Client: The surface to cover on molybdopterin synthase catalytic subunit 1 is an exposed strand beside two helices, greasy along its middle and dotted with positive charges. A 65-residue minibinder lies across it.
Target sequence: MSRMAQTHEHPGEQPSPDPIRLLGIRDTPLSVDEVFAAVGDSAAGGTALFVGTVRDHDGGADVARLGYSSHPTAEAELRRVAEKVAADFPVRALAAVHRVGDLEIGDLAVVVAVSCPHRAEAFAASRRLIDDLKSEVPIWKHQTFHDGTQEWVGA
Starting binder sequence: NLEDVLKIILKLLKRLGIKNYEIEKAKSEKYGRYAFIIKVVDDDDDNYIYVEVDDDDDDYVFIIQ

Computed backbone of the complex, before any changes:
Amino acid sequence: MSRMAQTHEHPGEQPSPDPIRLLGIRDTPLSVDEVFAAVGDSAAGGTALFVGTVRDHDGGADVARLGYSSHPTAEAELRRVAEKVAADFPVRALAAVHRVGDLEIGDLAVVVAVSCPHRAEAFAASRRLIDDLKSEVPIWKHQTFHDGTQEWVGA
Amino acid sequence: NLEDVLKIILKLLKRLGIKNYEIEKAKSEKYGRYAFIIKVVDDDDDNYIYVEVDDDDDDYVFIIQ
């Protein structure tokens, strides 16, 4: 009977002591390898890796360049969003980086990874993080088309 | 289109150092436009990666176990 009490008090799914491994808003190219490596955890049974790319949209050849800019508070807001996800889900490790500056078609705009004990949890946590990042972190997109016209998309 | 999606997936697999693999198209779990199962062939173990792609939003989600 005493072994059941020990089992309940020390489950193999103890909280990660430092789940937020990497956060950043960068004006240099992003690395999938860096983000994926940052969320390595021996207690994680599932990892979700989200990659947002810059693509040729709509009349495909119309988008020549894409740029991102961020408000000075963006890093603080990114950390707040990440902390909420780590509190709401059984996150073992979490990493998120967003690119700012001028991007070309095919460049990485955002890379996010979340590792959890099970894959369903990793999937759910990553989707929440992506959604909240897009809605709550003040990063703006600016598009320039091949004909020289421009479009701003606010946060 | 499918060819462009596969090129990006192949590029990402190479960046992750995954050199021996087999890719098969899979049914999307409702929300993605394309889905793939990737069998990673290793000396001792076979591992699988499920990829869900929303081609309309330029988003790629890899579920790695």
What holds them together?

Consultant: Mostly the binder's last strand. D58, Y60, F62 and I64 pair backbone to backbone with the target's T53, V51, L49 and T47. Between them, V61 meets the target's F50 and F123, and I63 meets A48, R119 and F123. The binder's first helix adds L12 on the target's V51 and L16 on V32, F36 and L49. Around the edge, the binder's D55 and D58 form salt bridges with the target's R55, and D59 with K134, while Q65 hydrogen-bonds to R119. All of this is computed, not measured: the complexes are predicted structures, and each effect on binding is judged from how the predicted interface scores.

Client: Take V5K, D55N and Q65F together: helix 1, the loop before the last strand, and the final residue.

Consultant: Computed binding goes down sharply, so the parent sequence stays as it is. V5 has no lasting target contact, but D55 has its salt bridge with the target's R55 and Q65 its hydrogen bond to R119. The mutant's predicted complex is too uncertain to show what replaces them. D55N removes a negative charge facing an arginine, which may contribute, but the three substitutions can't be separated.

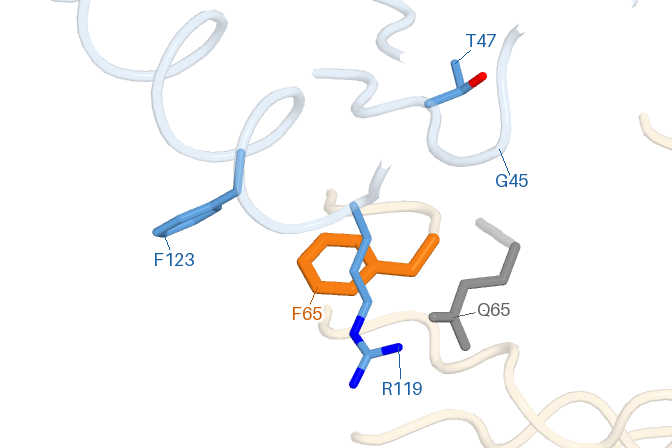
Q65F, with the old side chain in gray, the new one in orange and the target's G45, T47, R119 and F123 in blue. Dashes in these pictures mark polar contacts in a single prediction; the description keeps to bonds found in a majority of the models.

Client: What about K30A in strand 1 with I64F in the last strand?

Consultant: This mutant ranks far higher and becomes the parent sequence. I64 touches the target's F36; F64 reaches F36, T47 and L49 and keeps the backbone pairing with T47. A30 now rests on the target's F123, where K30 had no stable partner. The binder's E29 gains a salt bridge with the target's R119, while D55 loses its own with R55. The larger aromatic ring probably covers more greasy surface, though K30A may share the credit.

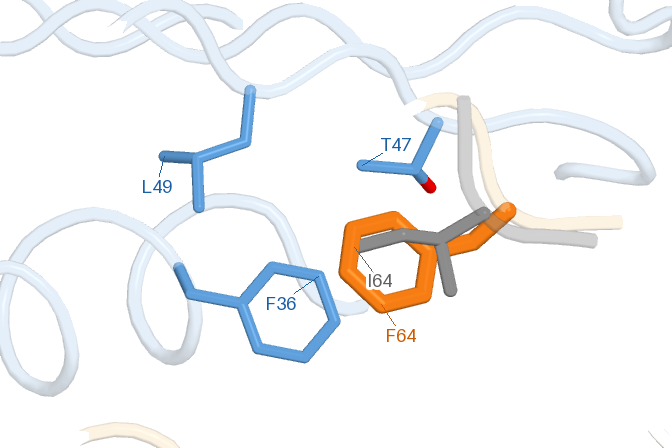
I64F beside the target's F36, T47 and L49.

Client: Next, E29Q, D56G and Q65E, which shift charge around the target's arginines.

Consultant: Predicted affinity is far lower, and the substitutions are dropped. Q29 loses the salt bridge with the target's R119, while E65 forms one with that same arginine. G56 only grazes the target's R55, where D56 makes a backbone hydrogen bond. One charge pair replaces another, so the contacts don't account for so large a fall.

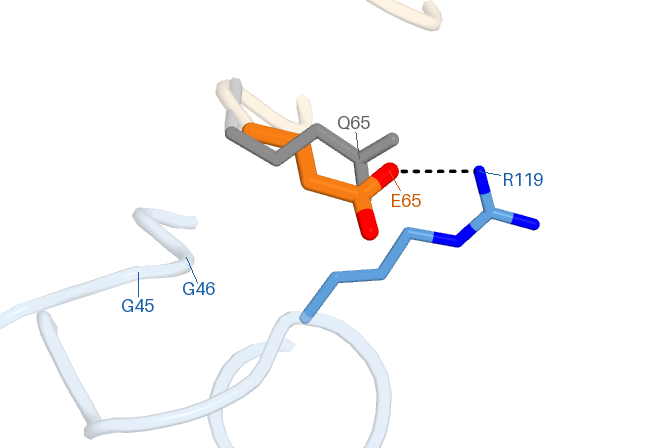
Q65E near the target's G45, G46 and R119.

Client: And L16I in helix 1 with D56E in the loop?

Consultant: Inferior by the score, plainly though not drastically; the parent sequence stands. L16 touches the target's V32, F36 and L49, whereas I16 keeps only F36. E56 retains the backbone hydrogen bond to the target's R55, and D58 picks up contact with T53. The differently branched side chain probably covers the greasy patch less well, which makes L16I the likelier culprit, not a proven one.

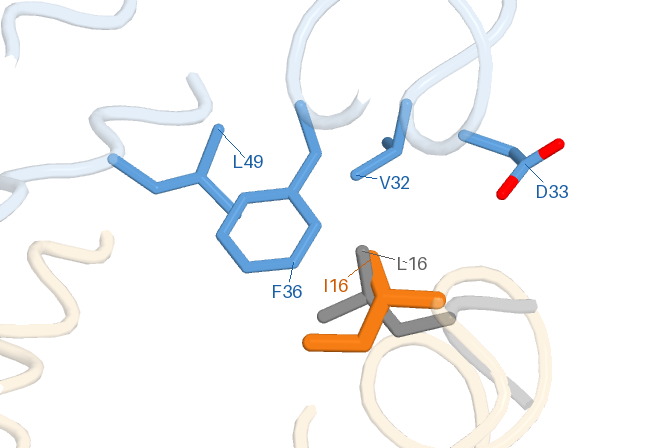
L16I beside the target's V32, D33, F36 and L49.

Client: How does the last strand take Y60E, with D57P just ahead of it?

Consultant: Badly: the mutant ranks far lower and is set aside. Y60 pairs with the backbone of the target's V51 and covers T53; D57 merely brushes R55. No dependable interface is predicted afterward. Glutamate gives up an aromatic ring for a charge, and proline can't donate a backbone hydrogen bond, so either could hurt.

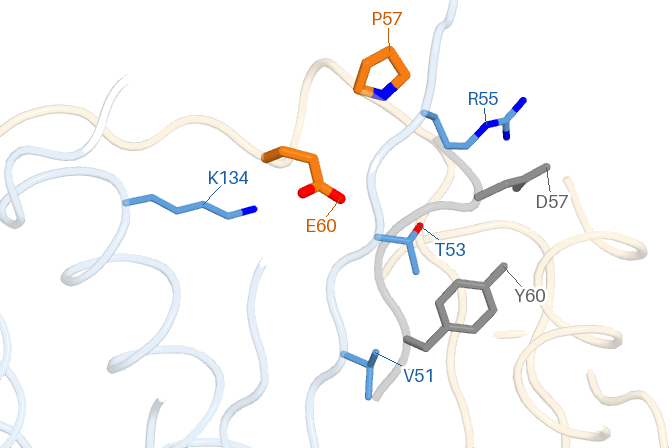
Y60E and D57P, laid onto the earlier design's pose, near the target's V51, T53, R55 and K134.

Client: L12Q and V61T put polar groups at two greasy contacts, one in helix 1 and one in the last strand.

Consultant: Computed binding goes down by a wide margin, and neither is kept. L12 lies against the target's V51, and V61 sits between F50 and F123. The model gives no reliable replacement for either contact. Polar side chains probably pay a price for being buried against such greasy neighbors, but the pair can't be split.

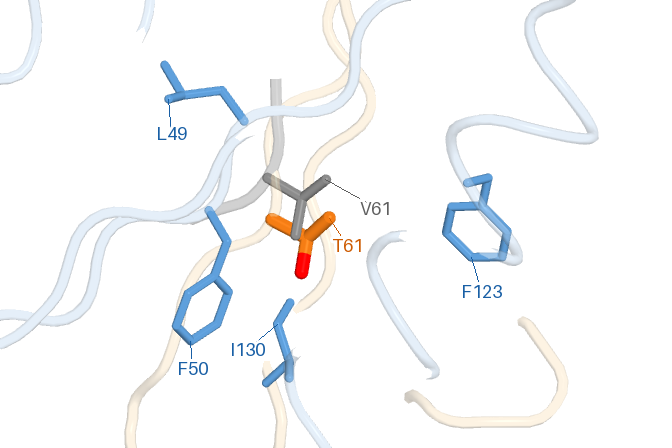
V61T near the target's L49, F50, F123 and I130.

Client: Y60W keeps an aromatic ring at that position. It comes with Y31E, in a loop.

Consultant: Predicted affinity drops steeply, so Y31 and Y60 remain. Y31 touches the target's R127, and Y60 covers T53 while pairing with V51. The mutant's complex is not predicted with any confidence. Tryptophan's extra bulk may not suit this spot, but Y31E also removes an aromatic contact.

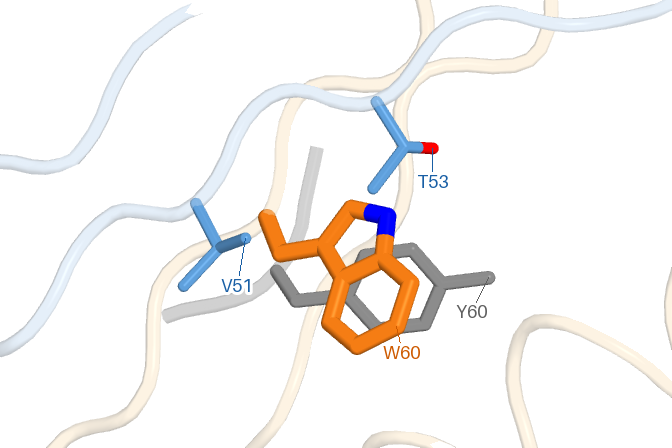
Y60W beside the target's V51 and T53.

Client: Then a still larger ring, F64W, beside Q65A at the chain's end.

Consultant: Far inferior by the score; the parent sequence is unchanged. F64 covers the target's F36, T47 and L49, and Q65 rests on R119. Neither contact can be traced in the mutant. Tryptophan may simply be too big here, though Q65A is changed too.

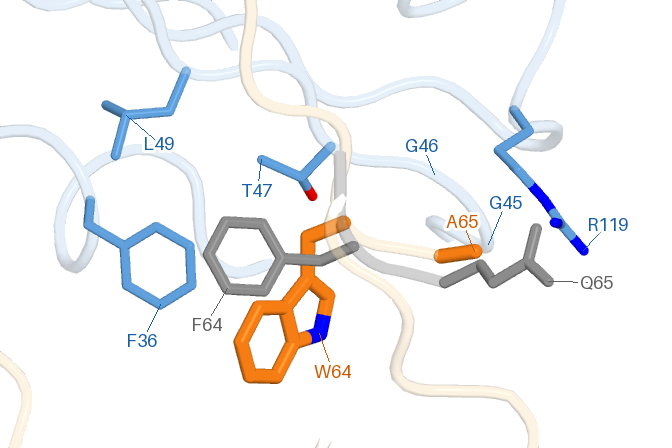
F64W and Q65A near the target's F36, G45, G46, T47, L49 and R119.

Client: Going the other way, F64T is small and polar. D58L joins it at the start of the strand.

Consultant: The mutant ranks much lower and is not carried forward. D58 makes backbone hydrogen bonds with the target's T53 and leans on R55; F64 has its greasy cluster. Both sets of contacts become unreadable. Threonine offers far less greasy surface than phenylalanine, a plausible cause, while D58L also takes away a negative charge near an arginine.

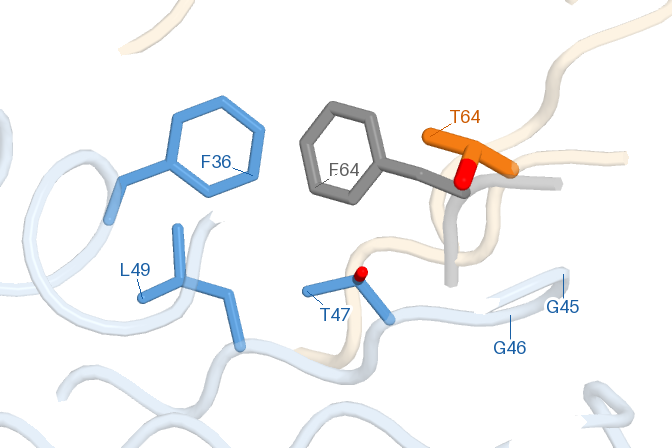
F64T beside the target's F36, G45, G46, T47 and L49.

Client: What of F64L, greasy but not aromatic, with D56S and D59L?

Consultant: Computed binding falls heavily, and all three substitutions are discarded. D59 holds a salt bridge with the target's K134 and touches F50, D56 has its backbone hydrogen bond to R55, and F64 covers F36, T47 and L49. The new pose can't be trusted to show what survives. D59L gives up the charge that faces a lysine, one likely loss among three changes.

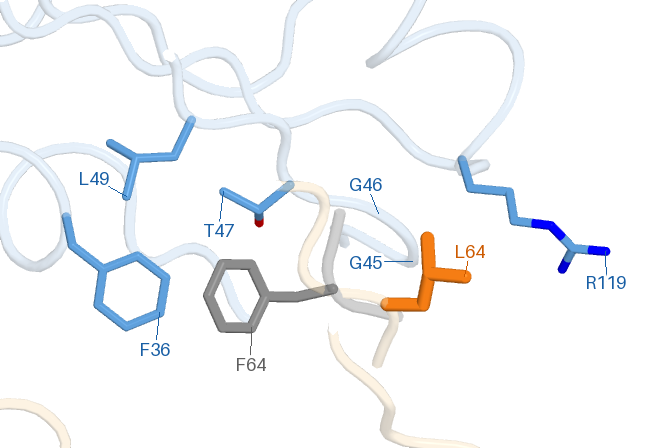
F64L near the target's F36, G45, G46, T47, L49 and R119.

Client: F64L again, this time with I63A and Q65H.

Consultant: Predicted affinity is again far lower, and the parent sequence holds. I63 touches the target's A48, R119 and F123, next to F64's cluster and Q65's contact with R119. No trustworthy interface emerges. Two adjacent side chains shrink at once, which probably uncovers greasy surface, but F64L has still not been judged alone.

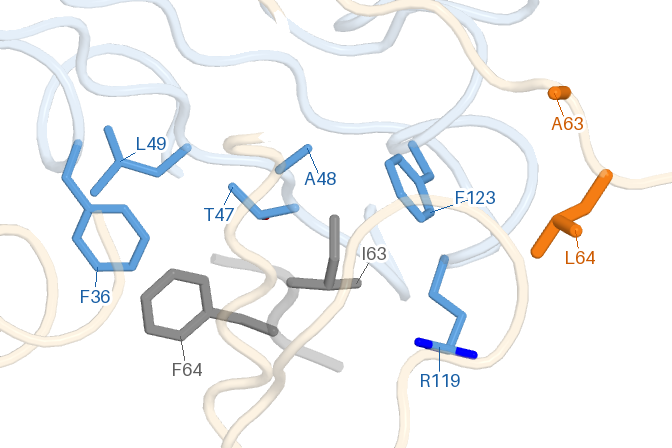
F64L and I63A, laid onto the earlier design's pose, near the target's F36, T47, A48, L49, R119 and F123.

Client: Now D56E, D59E and V61M: two longer acids and a longer greasy side chain.

Consultant: This mutant is superior by the score, and all three substitutions join the parent sequence. E59 keeps the salt bridge with the target's K134 and the contact with F50, and M61 still touches F50 and F123. E56 loses the backbone hydrogen bond to R55, and the binder's E29 loses its salt bridge with R119. The listed contacts therefore don't explain the gain, which belongs to the set.

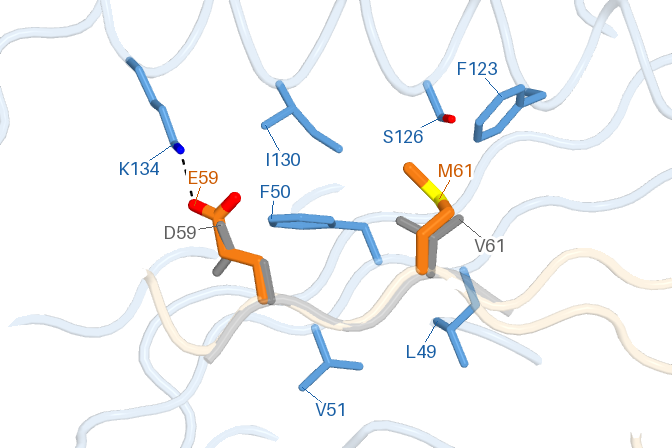
V61M and D59E near the target's L49, F50, V51, F123, S126, I130 and K134.

Client: And D58G, which removes a side chain from the last strand, with A35S in strand 2?

Consultant: It ranks higher, and both substitutions are carried forward. G58 keeps the backbone hydrogen bonds with the target's T53 but loses D58's contact and salt bridge with R55. Position 35 touches nothing on the target before or after. The backbone pairing seems to matter more here than the acid, though the contacts don't show where the gain comes from.

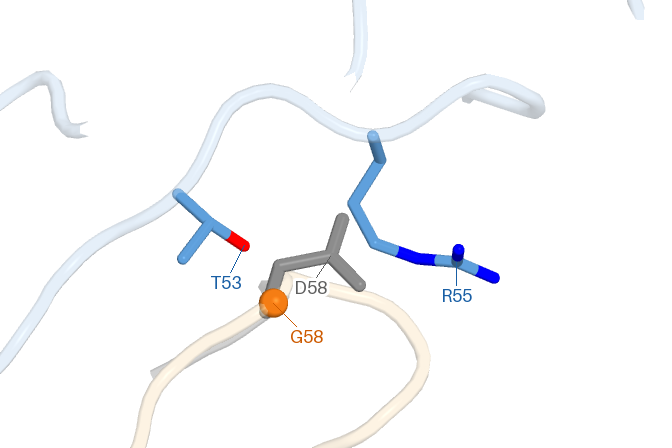
D58G beside the target's T53 and R55.

Client: R15I, E59L and F62R swap charged and greasy residues at three contact points.

Consultant: Computed binding collapses, and the parent sequence is kept. R15 pairs with the target's D33, E59 with K134, and F62 lies on L49 while its backbone pairs there. None of this is dependably predicted in the mutant. Two charge pairs disappear and a positive charge lands on a greasy spot, a poor match overall, with no way to rank the three.

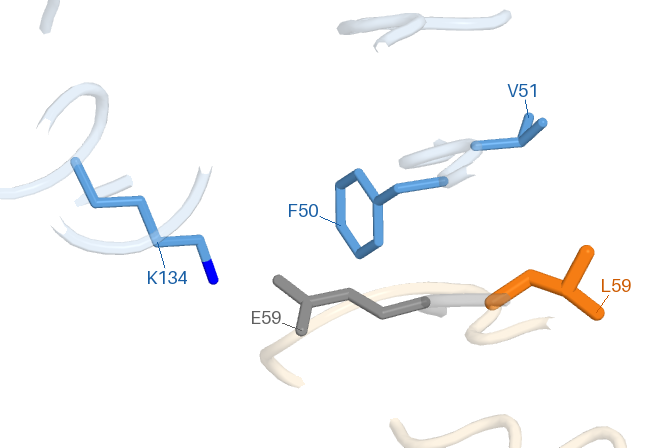
E59L near the target's F50, V51 and K134.

Client: I63V and Q65S are gentler, both at the end of the last strand.

Consultant: The score hardly moves, so the parent sequence stays. V63 keeps the target's R119 and F123 but loses A48. S65 rests on R119, where Q65 only skims G45 and G46, and L16 loses its touch on L49. Valine is nearly as greasy as isoleucine, which may be why little changes.

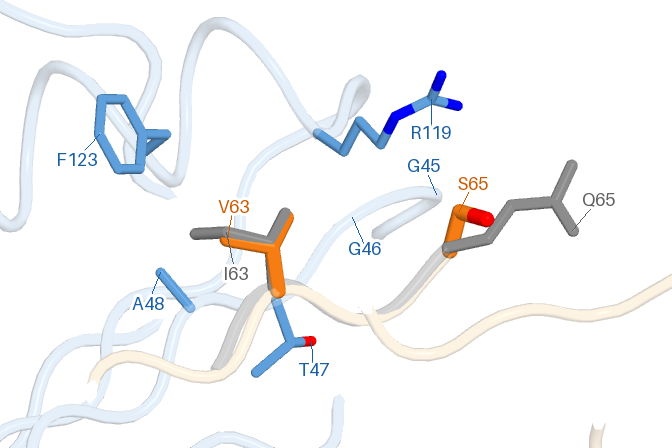
I63V and Q65S near the target's G45, G46, T47, A48, R119 and F123.

Client: L16K puts a charge in helix 1's greasy contact, and E59D shortens an acid.

Consultant: The mutant ranks far lower, and neither is adopted. K16 keeps only the target's F36, losing V32 and L49. D59 holds both the salt bridge with K134 and the contact with F50. A charged lysine suits a greasy patch poorly, so L16K looks the likelier cause, although E59D isn't cleared.

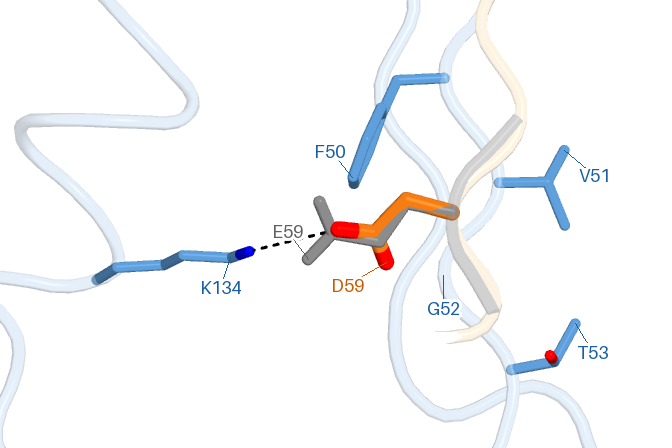
E59D near the target's F50, V51, G52, T53 and K134.

Client: F62W and Q65L?

Consultant: Predicted affinity is much lower, and both are rejected. F62 covers the target's L49 and pairs with its backbone, while Q65 only skims G45 and G46. The mutant's interface can't be read. F62W alters the more substantial contact, and tryptophan may be too large there, but Q65L could contribute.

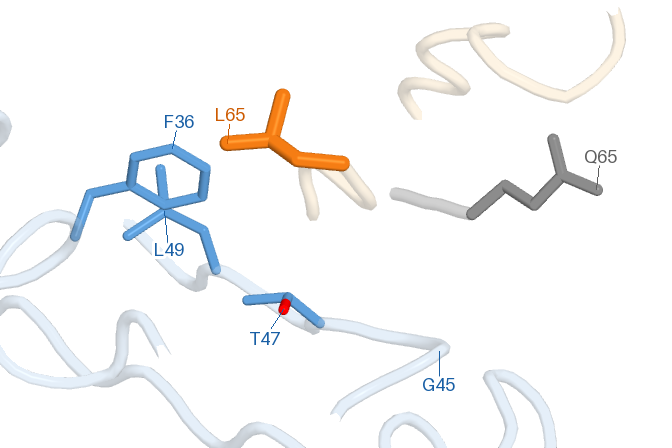
Q65L, laid onto the earlier design's pose, near the target's F36, G45, T47 and L49.

Client: Which sequence comes out on top?

Consultant: The parent sequence carrying K30A, A35S, D56E, D58G, D59E, V61M and I64F. It ranks far higher than the start, with a confidently predicted interface, though whether it really binds is unknown.
Best binder sequence: NLEDVLKIILKLLKRLGIKNYEIEKAKSEAYGRYSFIIKVVDDDDDNYIYVEVDDEDGEYMFIFQ

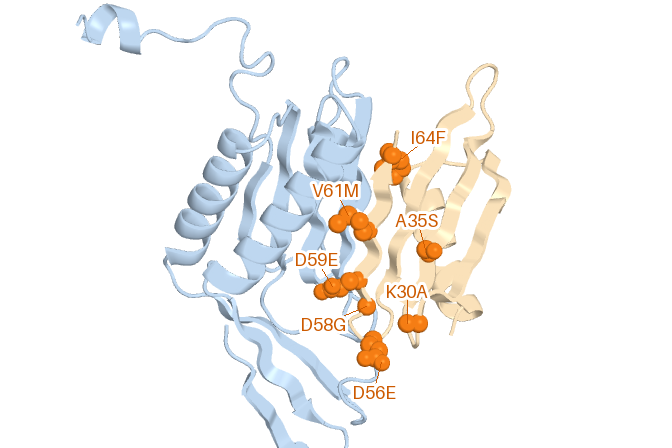
The whole final complex, target in pale blue and binder in pale orange, with the side chains that differ from the start as orange spheres.

Client: So what does this target want from a binder?

Consultant: The predictions favor a last strand that pairs with the target's strand from T47 to T53 and keeps its greasy residues. Position 64 does best with phenylalanine; isoleucine ranks lower, and tryptophan, threonine and leucine appear only in mutants that fall, always in company. Phenylalanine at 62 and tyrosine at 60 are the safe choices, since every replacement tried there sits in a losing mutant. Position 61 wants a greasy side chain, valine or methionine, and 63 accepts isoleucine or valine.

In helix 1, leucine at 16 suits the target's V32, F36 and L49 better than isoleucine or lysine seems to. Charges belong at the rim: an acid at 59 for K134, aspartate at 55 for R55, and arginine at 15 for D33. Position 58 can be glycine as long as its backbone still pairs with T53. Position 65 stays unsettled: serine is tolerated, and the others tried there all come with other changes.

What to avoid, by these predictions, is polar or charged side chains against the greasy strand, oversized rings at 60, 62 and 64, and greasy replacements for the rim's charged residues. Most of these warnings come from combined substitutions, so they are expected tendencies, not settled rules.